A nanobody against the ribonuclease P protein component

Let's begin with a tyrosine. It sits on a helix of our target, the ribonuclease P protein component from Desulfovibrionales, beside strands bearing nonpolar side chains, with lysines and arginines around the rim.

Here is the target: MSRLAWNKERRLLRSPEFKACYEQGKKHFTRSFILFILKRSSPGPGIRLGLTVSKKMGHAVARNRIKRVVREYFRLHQFDFDLPLDVVVVPKRNLEAKQLTLALATEEFTPLLSRLRAEAAAS

And here is the starting nanobody: EVQLVESGGGVVQPGGSLRLSCAASGFTYSWYLDEWVRQAPGKGPEWVSSIGDDRGLIYYADSVKGRFTISRDNSKNTLYLQMNSLRPEDTALYYCAREGIEAGEWEDKSSQGTLVTVSS

Predicted starting complex, target first:
């Protein structure tokens, strides 16, 4: 079993980075999430992740659970989808935080990221 | 001032149909997603359907797939939900929501809601 660290370089931390994804990225929809995905010209460090989890999603415990599960998915799969993408993940209004598991996140994100990986290989 | 105003609720028998409308005004979002959400008595909100501002990205909750159709008339800035084959469990307060991006920030707005009652 490998241990997978999530470097600070793989996080979107600043407002302009979020803004770029929102305004210039392609929008992708899953059952429970909206993903704004912007292709970078620079190759590393692979996917960088930002999260927008508003107060409509519940109080802090609920919001932190959503953040934790989504971050865990991207951390565990960071080398499966080593793509130069900036990704902002926004949970949809009716995602129930207690229902969100790593398995559910995997069901929703892996098909999308596999498609993007295949598209990148074909160019 | 941004507004979402819904209409079309009422009482209908099981198996019946109903069409909800939601008129939007005052929005300056650079991108948005329109949604229908319902809340049954004593329950939390349940997402029903979404449509993107380009009308190309349409999603449904599993509980309504094949029975409900979301659409939008951009010339009237009006969102619709066609509800067919209604069941008692569809009884809820239905409201519309618009979420999106204004000046690089995530924003959202919801309507007050219209009651749909499905009973014999």
């Amino acid at each position: 079993m490998s241990r997978l660290a999530w470097n600070k370089e793989r996080r979107l931390l600043r407002s302009p980075e979020f803004k770029a994804c929102y305004e210039q990225g392609k929008k992708h929809f899953t059952r429970s999430f909206i993903l704004f995905i912007l292709k970078r010209s620079s190759p590393g460090p692979g996917i960088r992740l930002g999260l927008t989890v508003s107060k409509k999603m519940g109080h802090a415990v609920a919001r932190n659970r959503i953040k934790r599960v989504v971050r865990e998915y991207f951390r565990l799969h960071q080398f499966d989808f080593d793509l130069p993408l900036d990704v902002v993940v926004v949970p949809k209004r009716n995602l129930e935080a207690k229902q969100l598991t790593l398995a559910l996140a995997t069901e929703e994100f892996t098909p999308l990221l596999s498609r993007l990986r295949a598209e990148a290989a074909a160019s | 001032e941004v507004q979402l105003v819904e209409s079309g609720g009422g009482v209908v028998q099981p198996g019946g149909s109903l069409r909800l409308s939601c008129a939007a005004s005052g929005f300056t979002y650079s991108w948005y997603l329109d949604e229908w959400v319902r809340q049954a008595p004593g329950k939390g909100p349940e997402w029903v359907s979404s449509i993107g501002d380009d009308r190309g990205l349409i999603y449904y909750a599993d509980s309504v797939k094949g029975r409900f159709t979301i659409s939008r008339d951009n010339s009237k800035n009006t969102l619709y939900l066609q509800m067919n084959s209604l069941r008692p469990e569809d009884t809820a307060l239905y409201y519309c929501a618009r979420e999106g991006i204004e000046a690089g920030e995530w924003e959202d707005k919801s309507s007050q809601g219209t009651l749909v009652t499905v009973s014999s």

Every effect I describe comes from a model's rating of a predicted interface, so structures and outcomes alike are computed, not measured. Numbering is sequential along each chain. Each variant makes one swap in the binder and is compared with the parent, the best design so far.

1. We start with Y59->F, at a tyrosine that rests against target F29. The variant is predicted to be a far worse binder than the parent. The model cannot place it reliably. Only the hydroxyl is gone, so that group may matter, though the contacts don't show why.

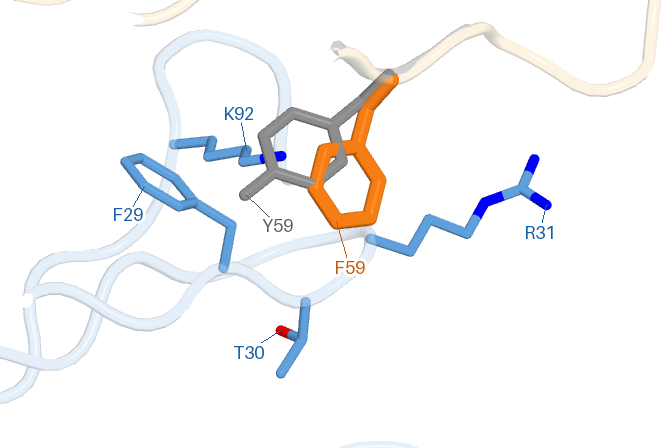
Y59->F is laid onto the parent's pose, with the old side chain gray, the new one orange, and target F29, T30, R31 and K92 blue. Throughout, dashed lines are the polar contacts of just the one model drawn; a bond that most other predictions lack is treated as absent in the text.

2. Y59->R changes the same neighbor of target F29. With arginine in place, predicted binding falls sharply. Again there is no dependable pose, which suggests that neither a bare ring nor a long polar chain substitutes for tyrosine.

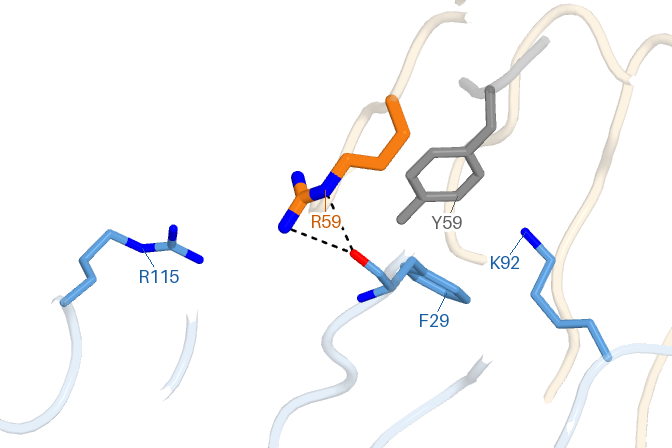
Y59->R is shown with target F29, K92 and R115.

3. L57->Y replaces a leucine in the second binding loop that also touches target F29. Here the computed binding verdict is favorable, and this variant becomes the parent. The tyrosine keeps the F29 contact and hydrogen-bonds to target K92, while binder Y59 picks up target R31. A ring with a polar tip probably suits this border between nonpolar and charged surface.

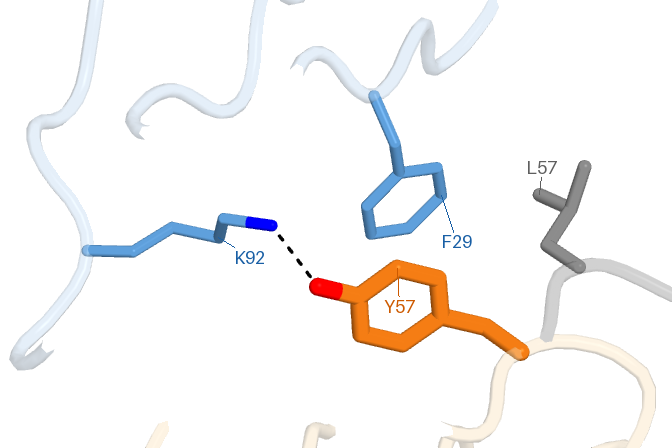
L57->Y is shown with target F29 and K92.

4. In the third binding loop, W106->Q replaces a tryptophan lying across target Y22, F36, T52 and V90. This variant is modelled as a much poorer binder than the parent. Its placement is uncertain, plausibly because a small polar amide cannot cover that nonpolar patch.

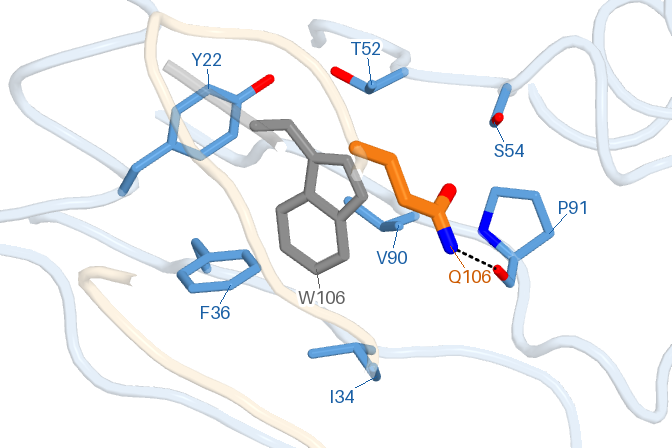
W106->Q appears among target Y22, I34, F36, T52, S54, V90 and P91.

5. W31->N takes us to the first loop, where tryptophan meets target K27, F29, I34 and F36. With asparagine there, expected binding drops steeply. No convincing pose emerges, and the likely cause is lost coverage of the target's strands.

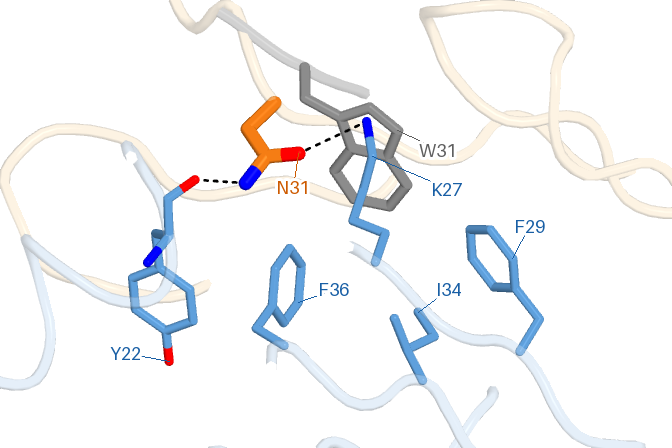
W31->N appears with target Y22, K27, F29, I34 and F36.

6. D108->W changes an aspartate that, in this parent, only grazes target S54, K56 and R93. The predicted verdict on binding is strongly unfavorable. The model finds no settled arrangement. Perhaps this basic corner prefers a small acid even when direct contact is light.

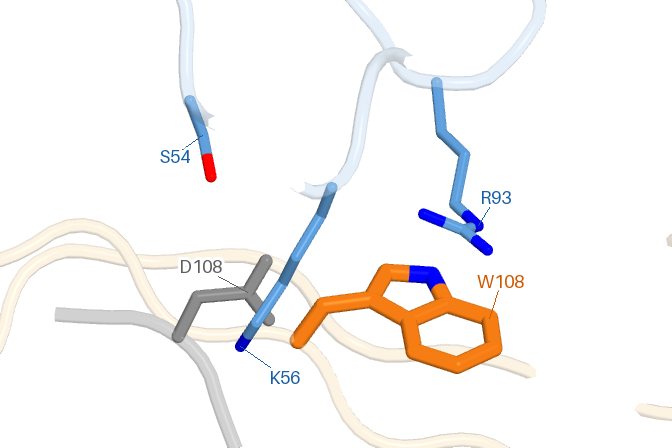
D108->W is drawn with target S54, K56 and R93.

7. I101->L alters a third-loop isoleucine nestled against target Y22 and F36. The variant is computed to be a far weaker binder than the parent. It cannot be positioned with confidence. The two side chains are isomers, so shape is the likely issue.

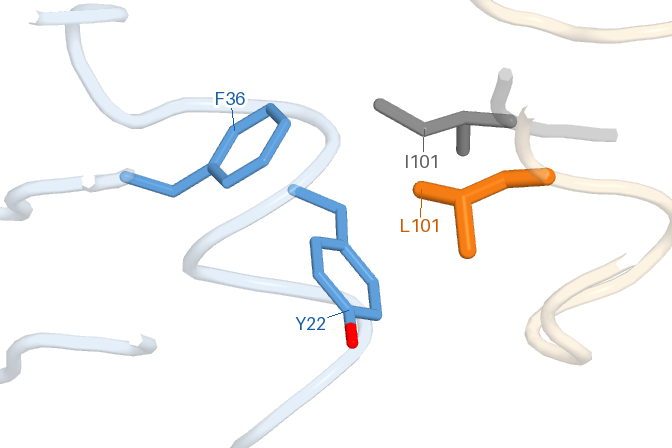
I101->L is drawn beside target Y22 and F36.

8. W106->M returns to the tryptophan over target Y22, F36, T52 and V90. With methionine in place, modelled binding falls a long way. The pose is unreliable, suggesting that a flexible nonpolar chain cannot stand in for a broad, flat ring system.

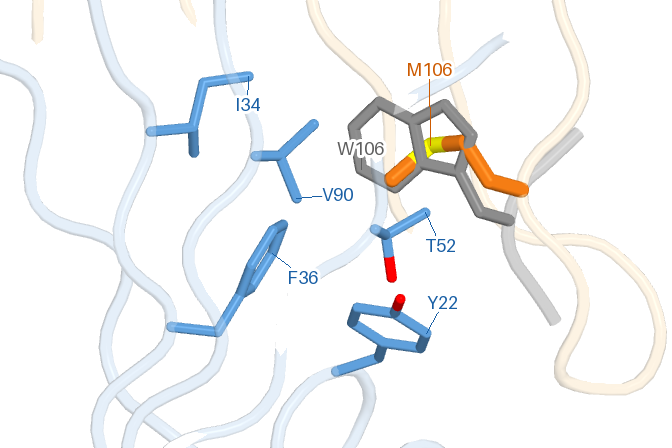
W106->M is shown with target Y22, I34, F36, T52 and V90.

9. W106->L puts leucine over that same patch. The computed verdict is heavily unfavorable. Leucine holds target T52 and V90 but gives up Y22 and F36. Binder I101 also loses target F36, and binder Y57 loses its hydrogen bond. New contacts, including a salt bridge from binder D53 to target K27, apparently cannot compensate.

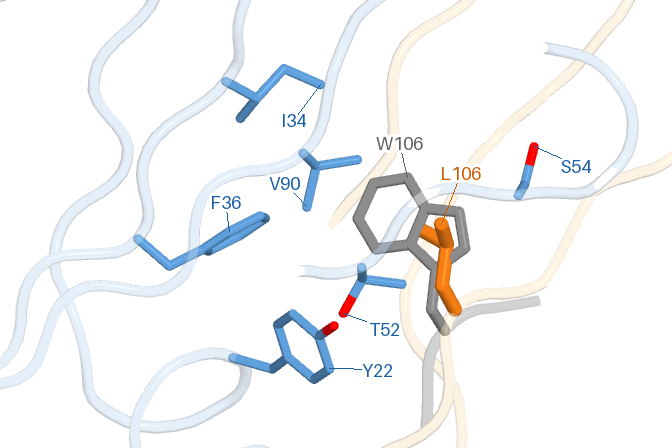
W106->L is shown with target Y22, I34, F36, T52, S54 and V90.

10. I101->V shortens the isoleucine touching target Y22 and F36. This variant is predicted to be about as good a binder as the parent, which we keep. Valine retains only Y22, and binder W31 loses target F29. Unlike leucine, valine shares isoleucine's branch next to the backbone, which may be why it is tolerated.

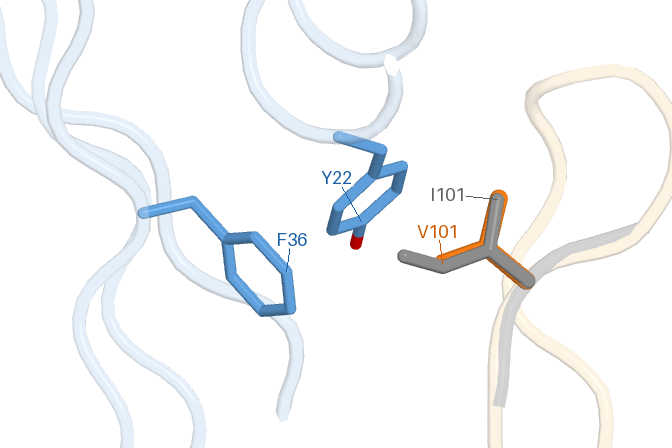
I101->V appears beside target Y22 and F36.

11. L33->P changes a leucine that just brushes target I34. With proline in place, predicted binding plunges. There is no trustworthy pose, and so light a contact hardly explains that. Proline may distort the backbone near binder W31.

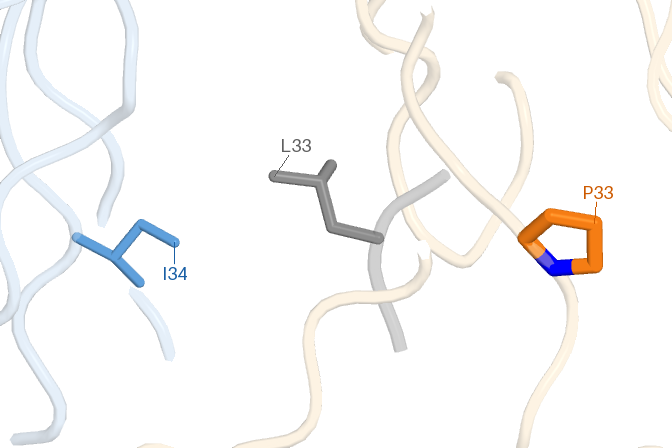
L33->P is laid onto the parent's pose beside target I34.

12. A103->D changes a third-loop alanine that skims target K19 and E23. The modelled verdict is favorable, so we carry this swap forward. The aspartate forms a salt bridge with K19, and binder E99 settles against target K56. Those gains seem to outweigh having the like-charged E23 nearby.

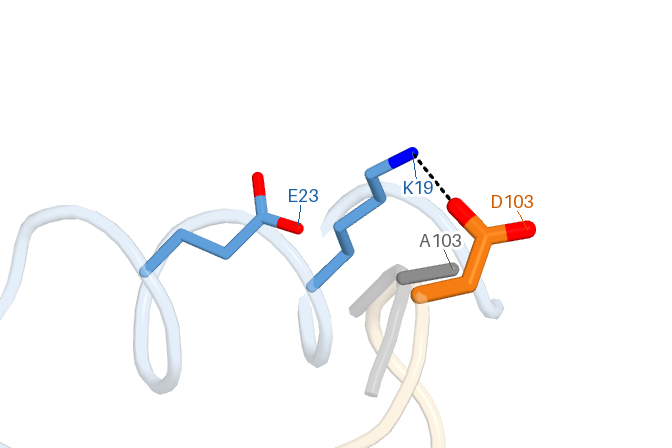
A103->D is drawn with target K19 and E23.

13. W106->L comes up on this new parent, where tryptophan still covers target Y22, F36, T52 and V90. The variant is predicted to be a worse binder. Leucine keeps Y22, T52 and V90 but misses F36, and contacts shift elsewhere. Holding Y22 may be why the loss is milder this time.

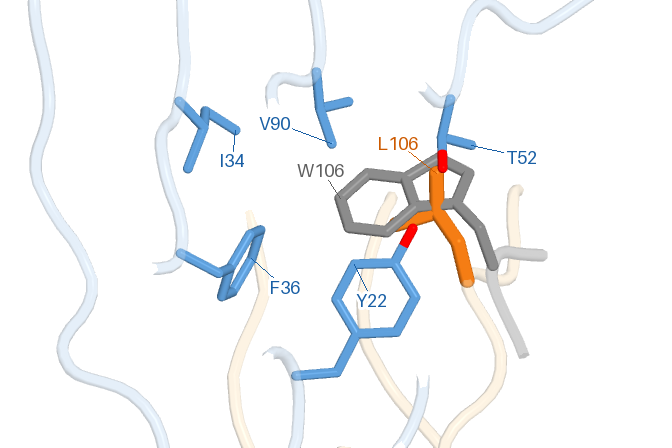
W106->L is drawn with target Y22, I34, F36, T52 and V90.

14. G52->S changes a second-loop glycine that has no lasting contact with the target. With serine in place, computed binding rises, and this becomes the parent. Serine makes no consistent contact either, but binder Y57 now leans on target K92. The effect may be indirect, through a steadier loop.

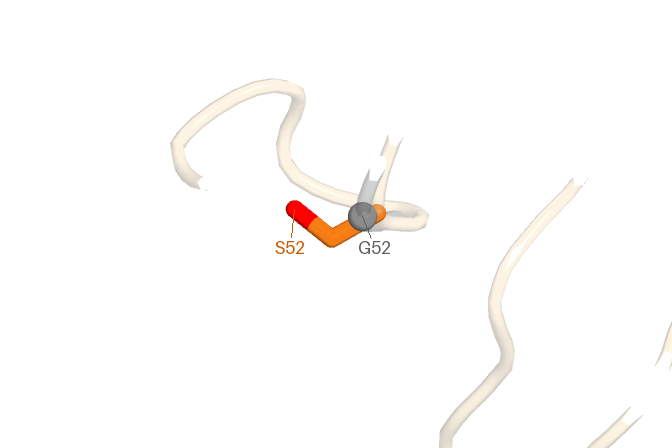
G52->S is shown with no target residue near enough to draw.

15. I101->R revisits the isoleucine against target Y22 and F36. The predicted verdict is severely unfavorable. The model cannot settle on a pose, and a long, charged chain probably fits poorly where compact isoleucine and valine are accepted.

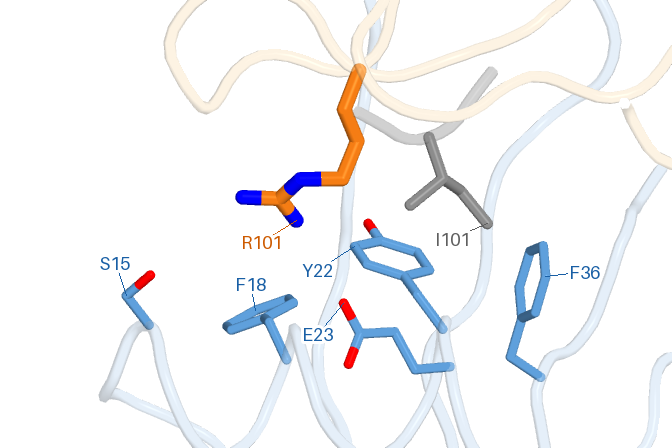
I101->R appears among target S15, F18, Y22, E23 and F36.

16. Y57->A changes the tyrosine that touches target F29 and K92 and hydrogen-bonds to the lysine. This variant is expected to be a far worse binder than the parent. Alanine holds neither partner, and binder W31 loses target I34, although binder Y59 regains F29. The position appears to need reach.

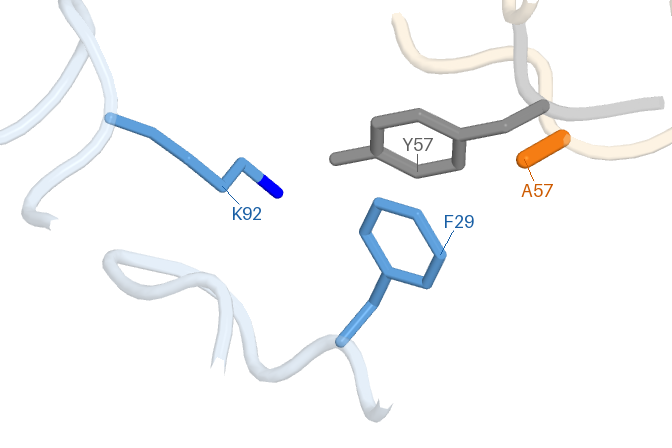
Y57->A appears with target F29 and K92.

17. D108->W now replaces an aspartate that forms a salt bridge with target R93. With tryptophan there, predicted binding falls steeply. The ring makes only glancing contact with target K56 and R93, so it seems to give up a charge pair for very little.

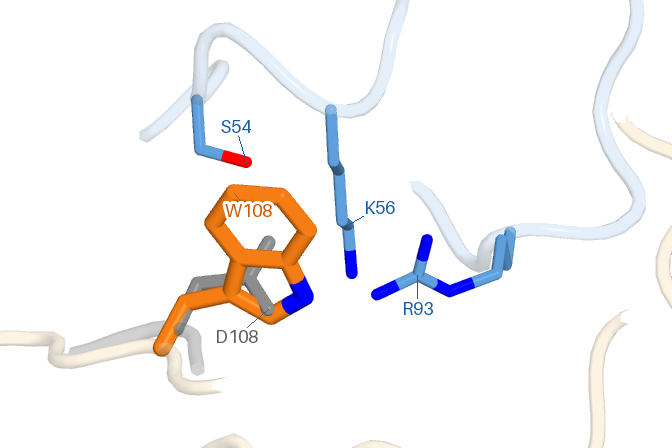
D108->W is shown with target S54, K56 and R93.

The best design overall is variant 14, which carries G52->S, L57->Y and A103->D. Its modelled interface is confident, and it is predicted to bind far better than the start.

Here is its sequence: EVQLVESGGGVVQPGGSLRLSCAASGFTYSWYLDEWVRQAPGKGPEWVSSISDDRGYIYYADSVKGRFTISRDNSKNTLYLQMNSLRPEDTALYYCAREGIEDGEWEDKSSQGTLVTVSS

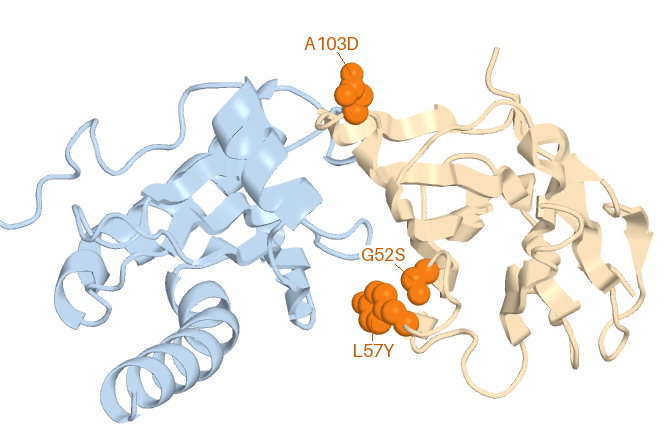
The whole final complex has the target in pale blue, the binder in pale orange, and the side chains that differ from the start as orange spheres.

So what does this target want? The predictions favor broad aromatic coverage at the center, with binder W31 on target K27, F29, I34 and F36, and binder W106 on target Y22, F36, T52 and V90. Beside them, binder position 101 suits isoleucine or valine. Tyrosine is preferred at binder positions 57 and 59, near target F29 and K92, and serine at 52 seems to help indirectly.

Around the rim, the predictions favor acids facing the target's bases: binder D103 with target K19, and binder D108 with target R93. Binder E35 and E99 also pair with target R93 and K56 respectively, though no swap tests them. In the binder, the predictions argue against shrinking either tryptophan, trimming Y57 or removing the hydroxyl of Y59, and against leucine or arginine at 101, proline at 33 and tryptophan at 108.